# Shaping a nanobody against a Streptomyces peptidase inhibitor

Let's begin with our starting design, a nanobody that sits with its CDR2 against a family I36 peptidase inhibitor from Streptomyces zaomyceticus. Every structure and binding effect here is computed, and none is measured.

Here is the target: MPWPPLAALAALTAAGLGLSTFLNGPDEPPASTAAGYERCAPRFVCFFSGSGGRGEMCAWEHDDAVWSEGDRACDWARKAAPRSVFDNGGADPKGFVHVAHFAANDFEDALGCVPRGARRDLALARPITSHIWATDC

And here is the starting nanobody: EVQLVESGGGLVQTGDSLRLSCAASGSTLNIKSYAWFRQAPGKQRELVARVFIAGFTIYADFAKVRFTISRDTAKQTVYLQMSSLRPEDTAVYYCAVKKNGKTYWGQGTQVTVSS

A model of the two together, with the target as the first chain:
């Protein structure tokens, strides 16, 4: 009753190190994320209904105390919380290059502050109704 | 439960600078922001600047270039540095804090800018 040593895993031999050769580092490359955010023109802050700069976009060059009104109304934001943001703002000698955003009109009920150049998913899906360019984050 | 005392107002001329102070005393726990507001005769009270405990600062458009809000945490004091003052800056200036969803107001300090 001699059992053969089961080098049946000798087939393992071929698999050895080479099997991880399908190392396709899944480069979710910055390009795909950048393409979503590329819609945000320089000097604007842009909020998106999807993560990673995807979905519907609203864009502002200036402050907006009431997103639901005016020439720059952000209609989709009445029904869906923004999921991502890109502060593509330009330089400012006084440092108004960051974006504070709020759950209530007129810059009330602060939710967060987005640094200049930041591309950020918004962790909690909270309605946003106003934003303002701010110093210091 | 929190008391605010403004000081530093007065009569100044166009182009002058002025620094307002607001000392906070009493229960300062859970303060979320410090702010300056102003009210000119016959107008509604309006925000000038607000500094949030989280660190960021916002300004009304008229204040973004000429005014600076700051805090001295050790003294529980908030300041408004005003420069290049204009007659339209004439108002009573109020300190405010937001704590537990409620706004607390100081008595106000008069700023008058003559031409």
């Amino acid at each position: 009753m001699p059992w053969p040593p089961l080098a049946a895993l000798a087939a393992l031999t071929a698999a050895g190190l080479g099997l991880s050769t399908f190392l396709n580092g899944p480069d979710e490359p910055p390009a795909s994320t950048a393409a979503g955010y590329e819609r945000c023109a320089p000097r604007f802050v842009c909020f998106f209904s999807g993560s990673g700069g995807r979905g519907e976009m609203c864009a502002w060059e200036h402050d907006d105390a009431v997103w639901s009104e005016g020439d720059r109304a952000c209609d989709w934001a009445r029904k869906a919380a923004p999921r991502s943001v890109f502060d593509n703002g330009g330089a400012d000698p006084k440092g108004f290059v960051h974006v504070a955003h709020f759950a209530a009109n007129d810059f009330e009920d602060a939710l967060g502050c987005v640094p200049r150049g930041a591309r950020r998913d918004l962790a909690l899906a909270r309605p946003i109704t106003s934003h303002i360019w701010a110093t210091d984050c | 439960e929190v008391q605010l005392v403004e000081s530093g107002g007065g009569l100044v001329q166009t182009g002058d600078s002025l620094r307002l102070s607001c000392a906070a005393s009493g229960s300062t726990l859970n303060i979320k922001s410090y702010a300056w507001f102003r009210q000119a005769p016959g107008k509604q009270r309006e925000l000038v600047a607000r500094v949030f405990i989280a660190g960021f600062t916002i300004y009304a458009d008229f204040a973004k270039v000429r005014f600076t809000i700051s805090r001295d945490t050790a003294k529980q004091t908030v300041y408004l540095q005003m420069s290049s003052l204009r007659p339209e800056d004439t108002a009573v200036y109020y300190c405010a804090v937001k704590k537990n969803g409620k706004t607390y107001w100081g008595q106000g300090t008069q700023v008058t800018v003559s031409s």

We number sequentially along each chain. In the binder's CDR2, Phe52 rests on target Phe102 and Ala110, Phe56 on Ala100 and Cys113, Ile58 on Phe102 and Ile132, and Tyr59 on Phe96. Binder Thr57 makes a backbone hydrogen bond with target Thr135.

Binder Arg50, also in CDR2, and Lys98 in CDR3 form salt bridges with target Glu108. From the framework, Lys64 pairs with target Asp63 and leans on Phe96, Asp61 lies near the like-charged Asp63, and the Val65 backbone hydrogen-bonds to target Lys94.

## 1. Binder position 56

We put leucine in place of Phe56, and predicted affinity rises sharply over the starting design. The side chain keeps target Ala100 and trades Cys113 for Phe102, while the backbone hydrogen bonds of binder Thr57 and Val65 disappear. Perhaps a smaller, flexible hydrophobic group fits this strand surface better than a ring. This is now the running best.

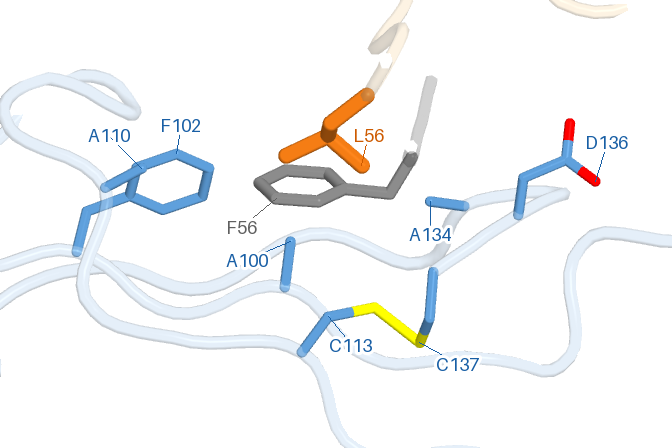
Leucine (orange) in place of Phe56 (gray), with target residues in blue, including Ala100, Phe102 and Cys113. The close-ups each come from a single predicted structure, whose polar contacts are dashed; some don't hold up in repeat predictions, and the text doesn't count them.

## 2. Binder position 103

With the running best as the baseline, tyrosine in place of Thr103 raises computed affinity. The threonine, in CDR3, has no lasting contact with the target. Tyrosine lies against target Glu108 and hydrogen-bonds to it, so its length and hydroxyl probably both help. We carry it forward.

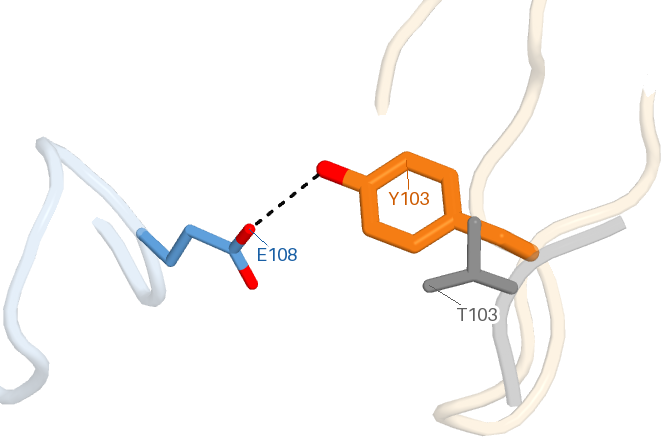
Tyrosine in place of Thr103, with target Glu108.

## 3. Binder position 29

Serine in place of Leu29 has essentially no effect on predicted binding. Neither side chain at this CDR1 position holds a contact with the target, which probably explains the indifference. The leucine stays.

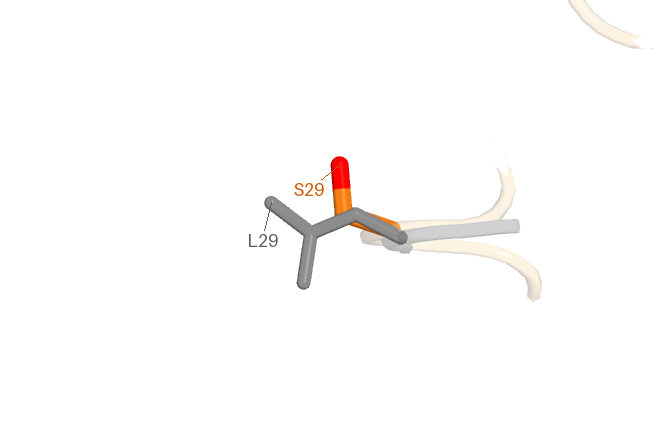
Serine in place of Leu29, with no target residue close enough to draw.

## 4. Binder position 58

The model says serine in place of Ile58 greatly weakens the interface. In the running best, isoleucine nestles against target Phe102, Phe107 and Ile132. With serine, the complex cannot be placed reliably, so we have no new contacts to read. A small polar group presumably leaves that greasy patch uncovered. We keep isoleucine.

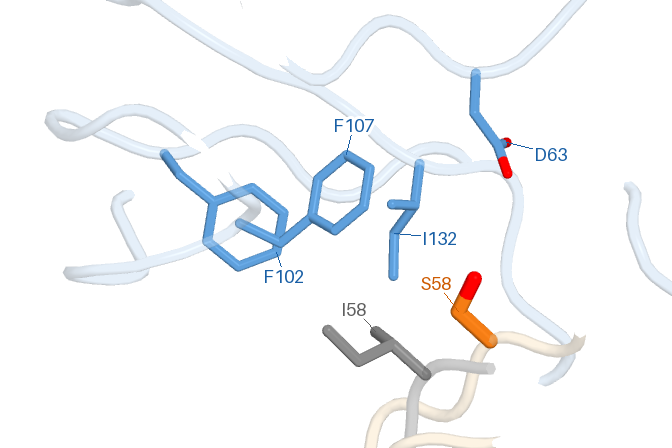
Serine in place of Ile58, with target Phe102, Phe107 and Ile132.

## 5. Binder positions 56 and 98

Versus the running best, a design with phenylalanine in place of Leu56 and arginine in place of Lys98 is predicted to bind far worse. Phenylalanine keeps target Ala100, regains Cys113 and makes a backbone hydrogen bond with Asp136. Binder Thr57 recovers its bond to target Thr135, but Ile58 loses target Phe107. Lys98 bridges to target Glu108 and Asp109, whereas arginine holds only Asp109.

Our first design makes the phenylalanine a suspect, though we cannot separate out the arginine's share. Neither edit stays.

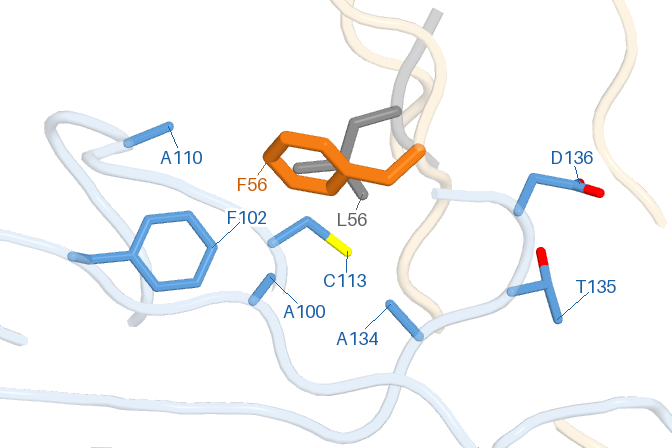
Phenylalanine in place of Leu56, with target Ala100, Cys113 and Asp136.

## 6. Binder positions 50 and 54

If lysine in place of Arg50 and methionine in place of Ala54 are tested together, they should come out ahead of the running best. Lysine preserves the salt bridge with target Glu108 and adds a hydrogen bond to the backbone of Phe107. At CDR2 position 54, neither residue settles against the target. Lysine's compact charged tip may suit this loop, but the gain belongs to the pair, and both edits go forward.

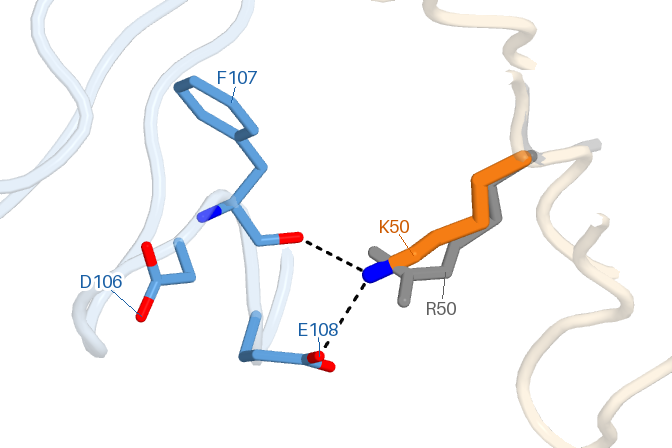
Lysine in place of Arg50, with target Asp106, Phe107 and Glu108.

## 7. Binder position 58

With alanine in place of Ile58, predicted affinity falls far below the running best. Alanine still touches target Ile132 but no longer reaches Phe102 or Phe107. Binder Lys50 picks up a hydrogen bond to the backbone of target Asp106, apparently too little to compensate. Being nonpolar seems insufficient without bulk, and isoleucine stays.

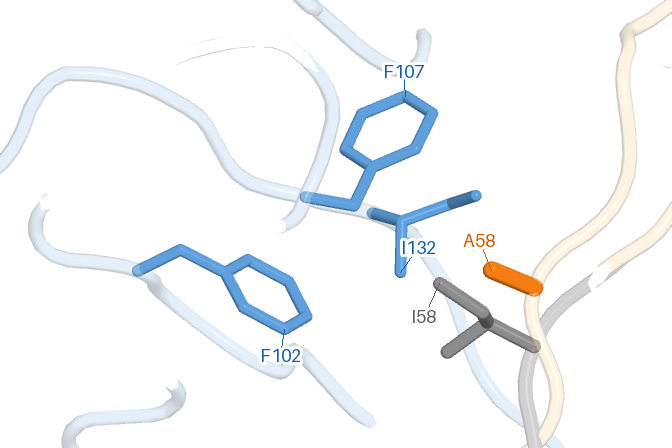
Alanine in place of Ile58, with target Phe102, Phe107 and Ile132.

## 8. Binder positions 50 and 103

Taking the running best as our baseline, arginine in place of Lys50 with glutamate in place of Tyr103 lowers computed affinity. Arginine keeps the salt bridge to target Glu108 but loses the bond to the Phe107 backbone. Glutamate gives up tyrosine's packing and hydrogen bond with Glu108. Either loss could matter, and we take neither edit.

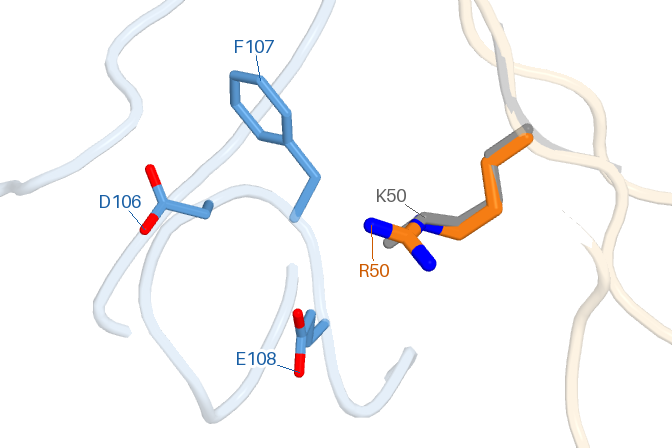
Arginine in place of Lys50, with target Asp106, Phe107 and Glu108.

## 9. Binder positions 50 and 57

Arginine in place of Lys50, together with serine in place of Thr57, weakens predicted binding. Again arginine pairs with target Glu108 and misses the Phe107 backbone. Threonine only grazes target Ala134 and Thr135, and serine grazes Ala134 alone. The recurring pattern points toward lysine at 50, although that edit is never made by itself. The running best stands.

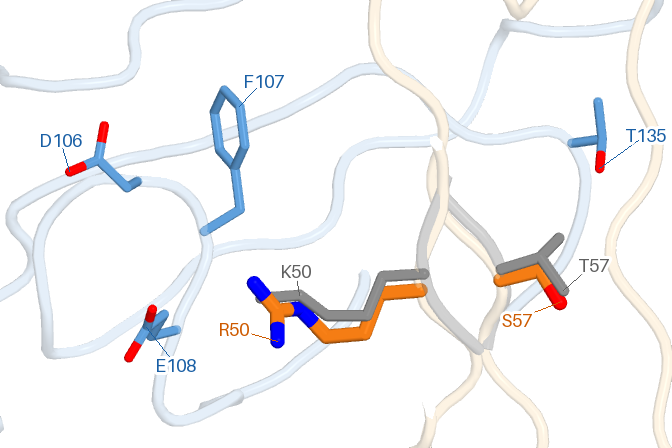
Arginine in place of Lys50 and serine in place of Thr57, with target Phe107, Glu108 and Thr135.

## 10. Binder position 58

According to the model, phenylalanine in place of Ile58 severely weakens the interface. Where isoleucine fits among target Phe102, Phe107 and Ile132, the ring yields no dependable binding arrangement. It may simply be too bulky for the space, so we leave it behind.

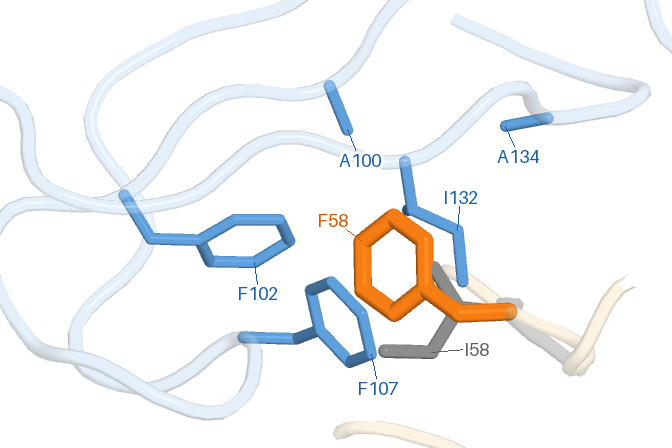
Phenylalanine in place of Ile58, with target Phe102, Phe107 and Ile132.

## 11. Binder position 103

Against the running best, glutamate in place of Tyr103, this time alone, is expected to bind worse. Tyrosine's packing and hydrogen bond vanish, and a negative charge now sits near target Glu108. Lost contact and repulsion probably both contribute. This edit could account for the drop in design 8 without the arginine. Tyrosine stays.

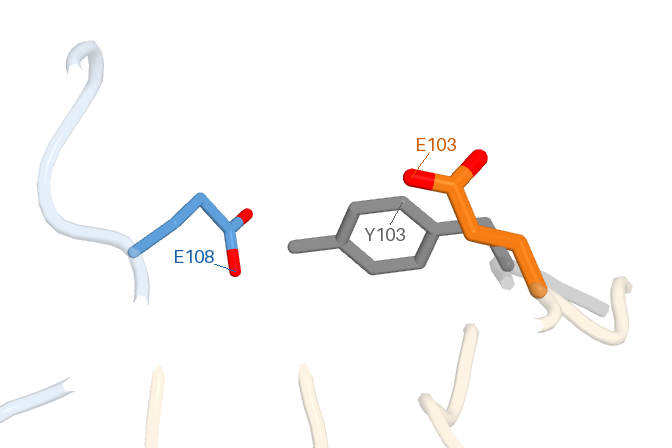
Glutamate in place of Tyr103, with target Glu108.

## 12. Binder position 59

If lysine in place of Tyr59 is tested, it should finish far behind the running best. Tyrosine lies against target Phe96, while lysine only brushes Phe96 and Ile132. A slender, charged chain is likely a poor substitute for a broad aromatic face, and we keep the tyrosine.

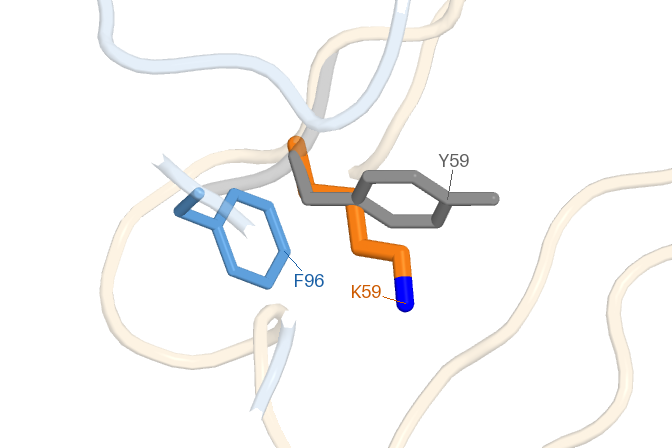
Lysine in place of Tyr59, with target Phe96.

## 13. Binder position 58

Put leucine in place of Ile58, and predicted affinity drops steeply from the running best. Leucine retains target Phe102 and Ile132 but loses Phe107. These two side chains are the same size, so shape seems to matter: isoleucine branches closer to the backbone. We stay with isoleucine.

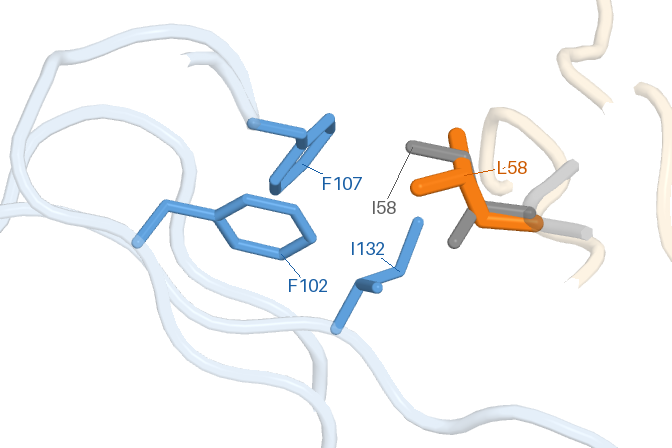
Leucine in place of Ile58, with target Phe102, Phe107 and Ile132.

## 14. Binder position 56

From the same baseline, serine in place of Leu56 greatly lowers computed affinity. Leucine covers target Ala100, and with serine the model finds no trustworthy placement. Together with the phenylalanine result, this suggests a need for a medium-sized hydrophobic group. Leucine stays.

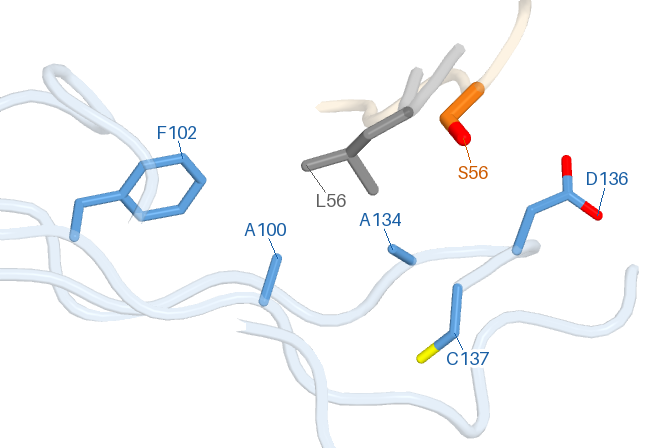
Serine in place of Leu56, with target Ala100, Phe102 and Ala134.

## 15. Binder position 52

Tryptophan in place of Phe52 weakens predicted binding. Both rings rest on target Phe102 and Ala110, so the local contacts don't explain the drop. Elsewhere, binder Lys50 loses its bond to the target's Phe107 backbone, and binder Val65 slips off target Lys94. The larger ring may nudge the whole nanobody, and we do not keep it.

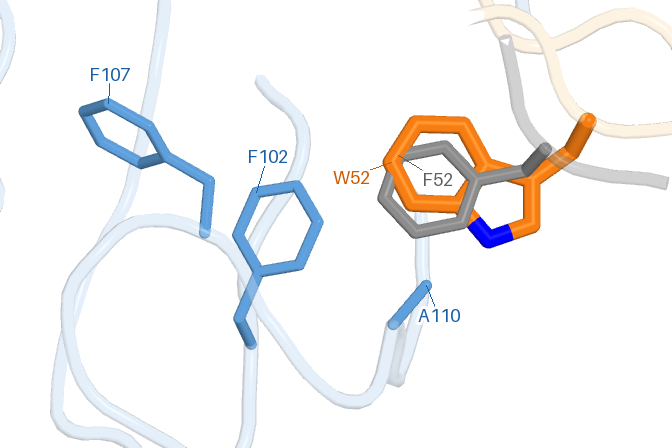
Tryptophan in place of Phe52, with target Phe102, Phe107 and Ala110.

## 16. Binder position 52

The model says leucine in place of Phe52 weakens the interface drastically. Leucine loses target Phe102 and only skims Ala110. Binder Thr57 gains a hydrogen bond to target Thr135, while Val65 leaves target Lys94. Leucine probably lacks the reach and flat face this spot needs, so phenylalanine stays.

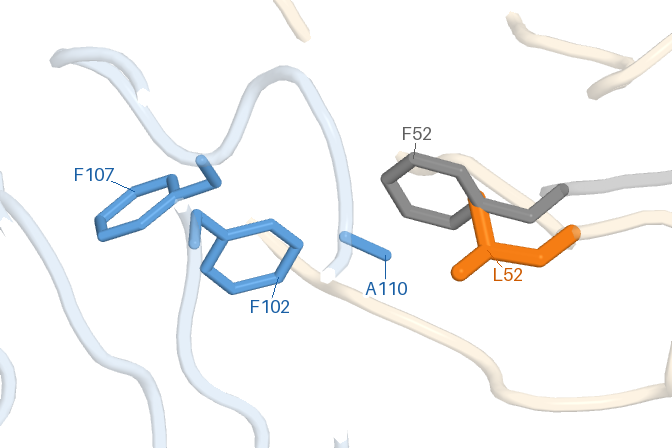
Leucine in place of Phe52, with target Phe102, Phe107 and Ala110.

## What this target wants from a binder

Our best overall is design 6, carrying Lys50, Met54, Leu56 and Tyr103. It is predicted to bind far better than the start, with a confidently modelled interface.

Here is its sequence: EVQLVESGGGLVQTGDSLRLSCAASGSTLNIKSYAWFRQAPGKQRELVAKVFIMGLTIYADFAKVRFTISRDTAKQTVYLQMSSLRPEDTAVYYCAVKKNGKYYWGQGTQVTVSS

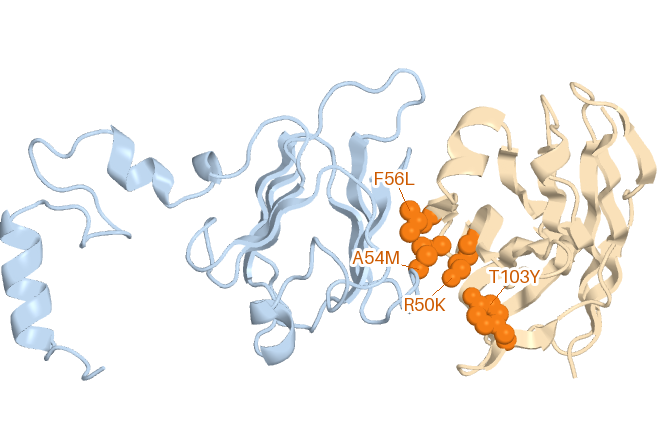
The whole final complex, with the target pale blue, the binder pale orange and side chains that differ from the start as orange spheres.

The predictions favor closely fitted hydrophobic side chains in CDR2. Binder position 58 is especially demanding: only isoleucine is seen to span target Phe102, Phe107 and Ile132, and smaller, larger and differently branched replacements all fare far worse. They also favor binder Phe52 against target Phe102 and Ala110, Leu56 over Ala100, and Tyr59 on Phe96.

Around target Glu108, they favor positive charge and hydrogen-bond donors, supplied by binder Lys50, Lys98 and Tyr103. The case for tyrosine is direct, while the preference for either lysine over arginine rests on paired edits. Binder Lys64 keeps its salt bridge with target Asp63, though no design tests it.

The predictions argue against an acid at binder position 103, lysine at 59, serine at 56 or 58, and rings larger than the favored residues at 52, 56 or 58. Extra hydrogen bonds do not appear to rescue a design that loses its hydrophobic fit.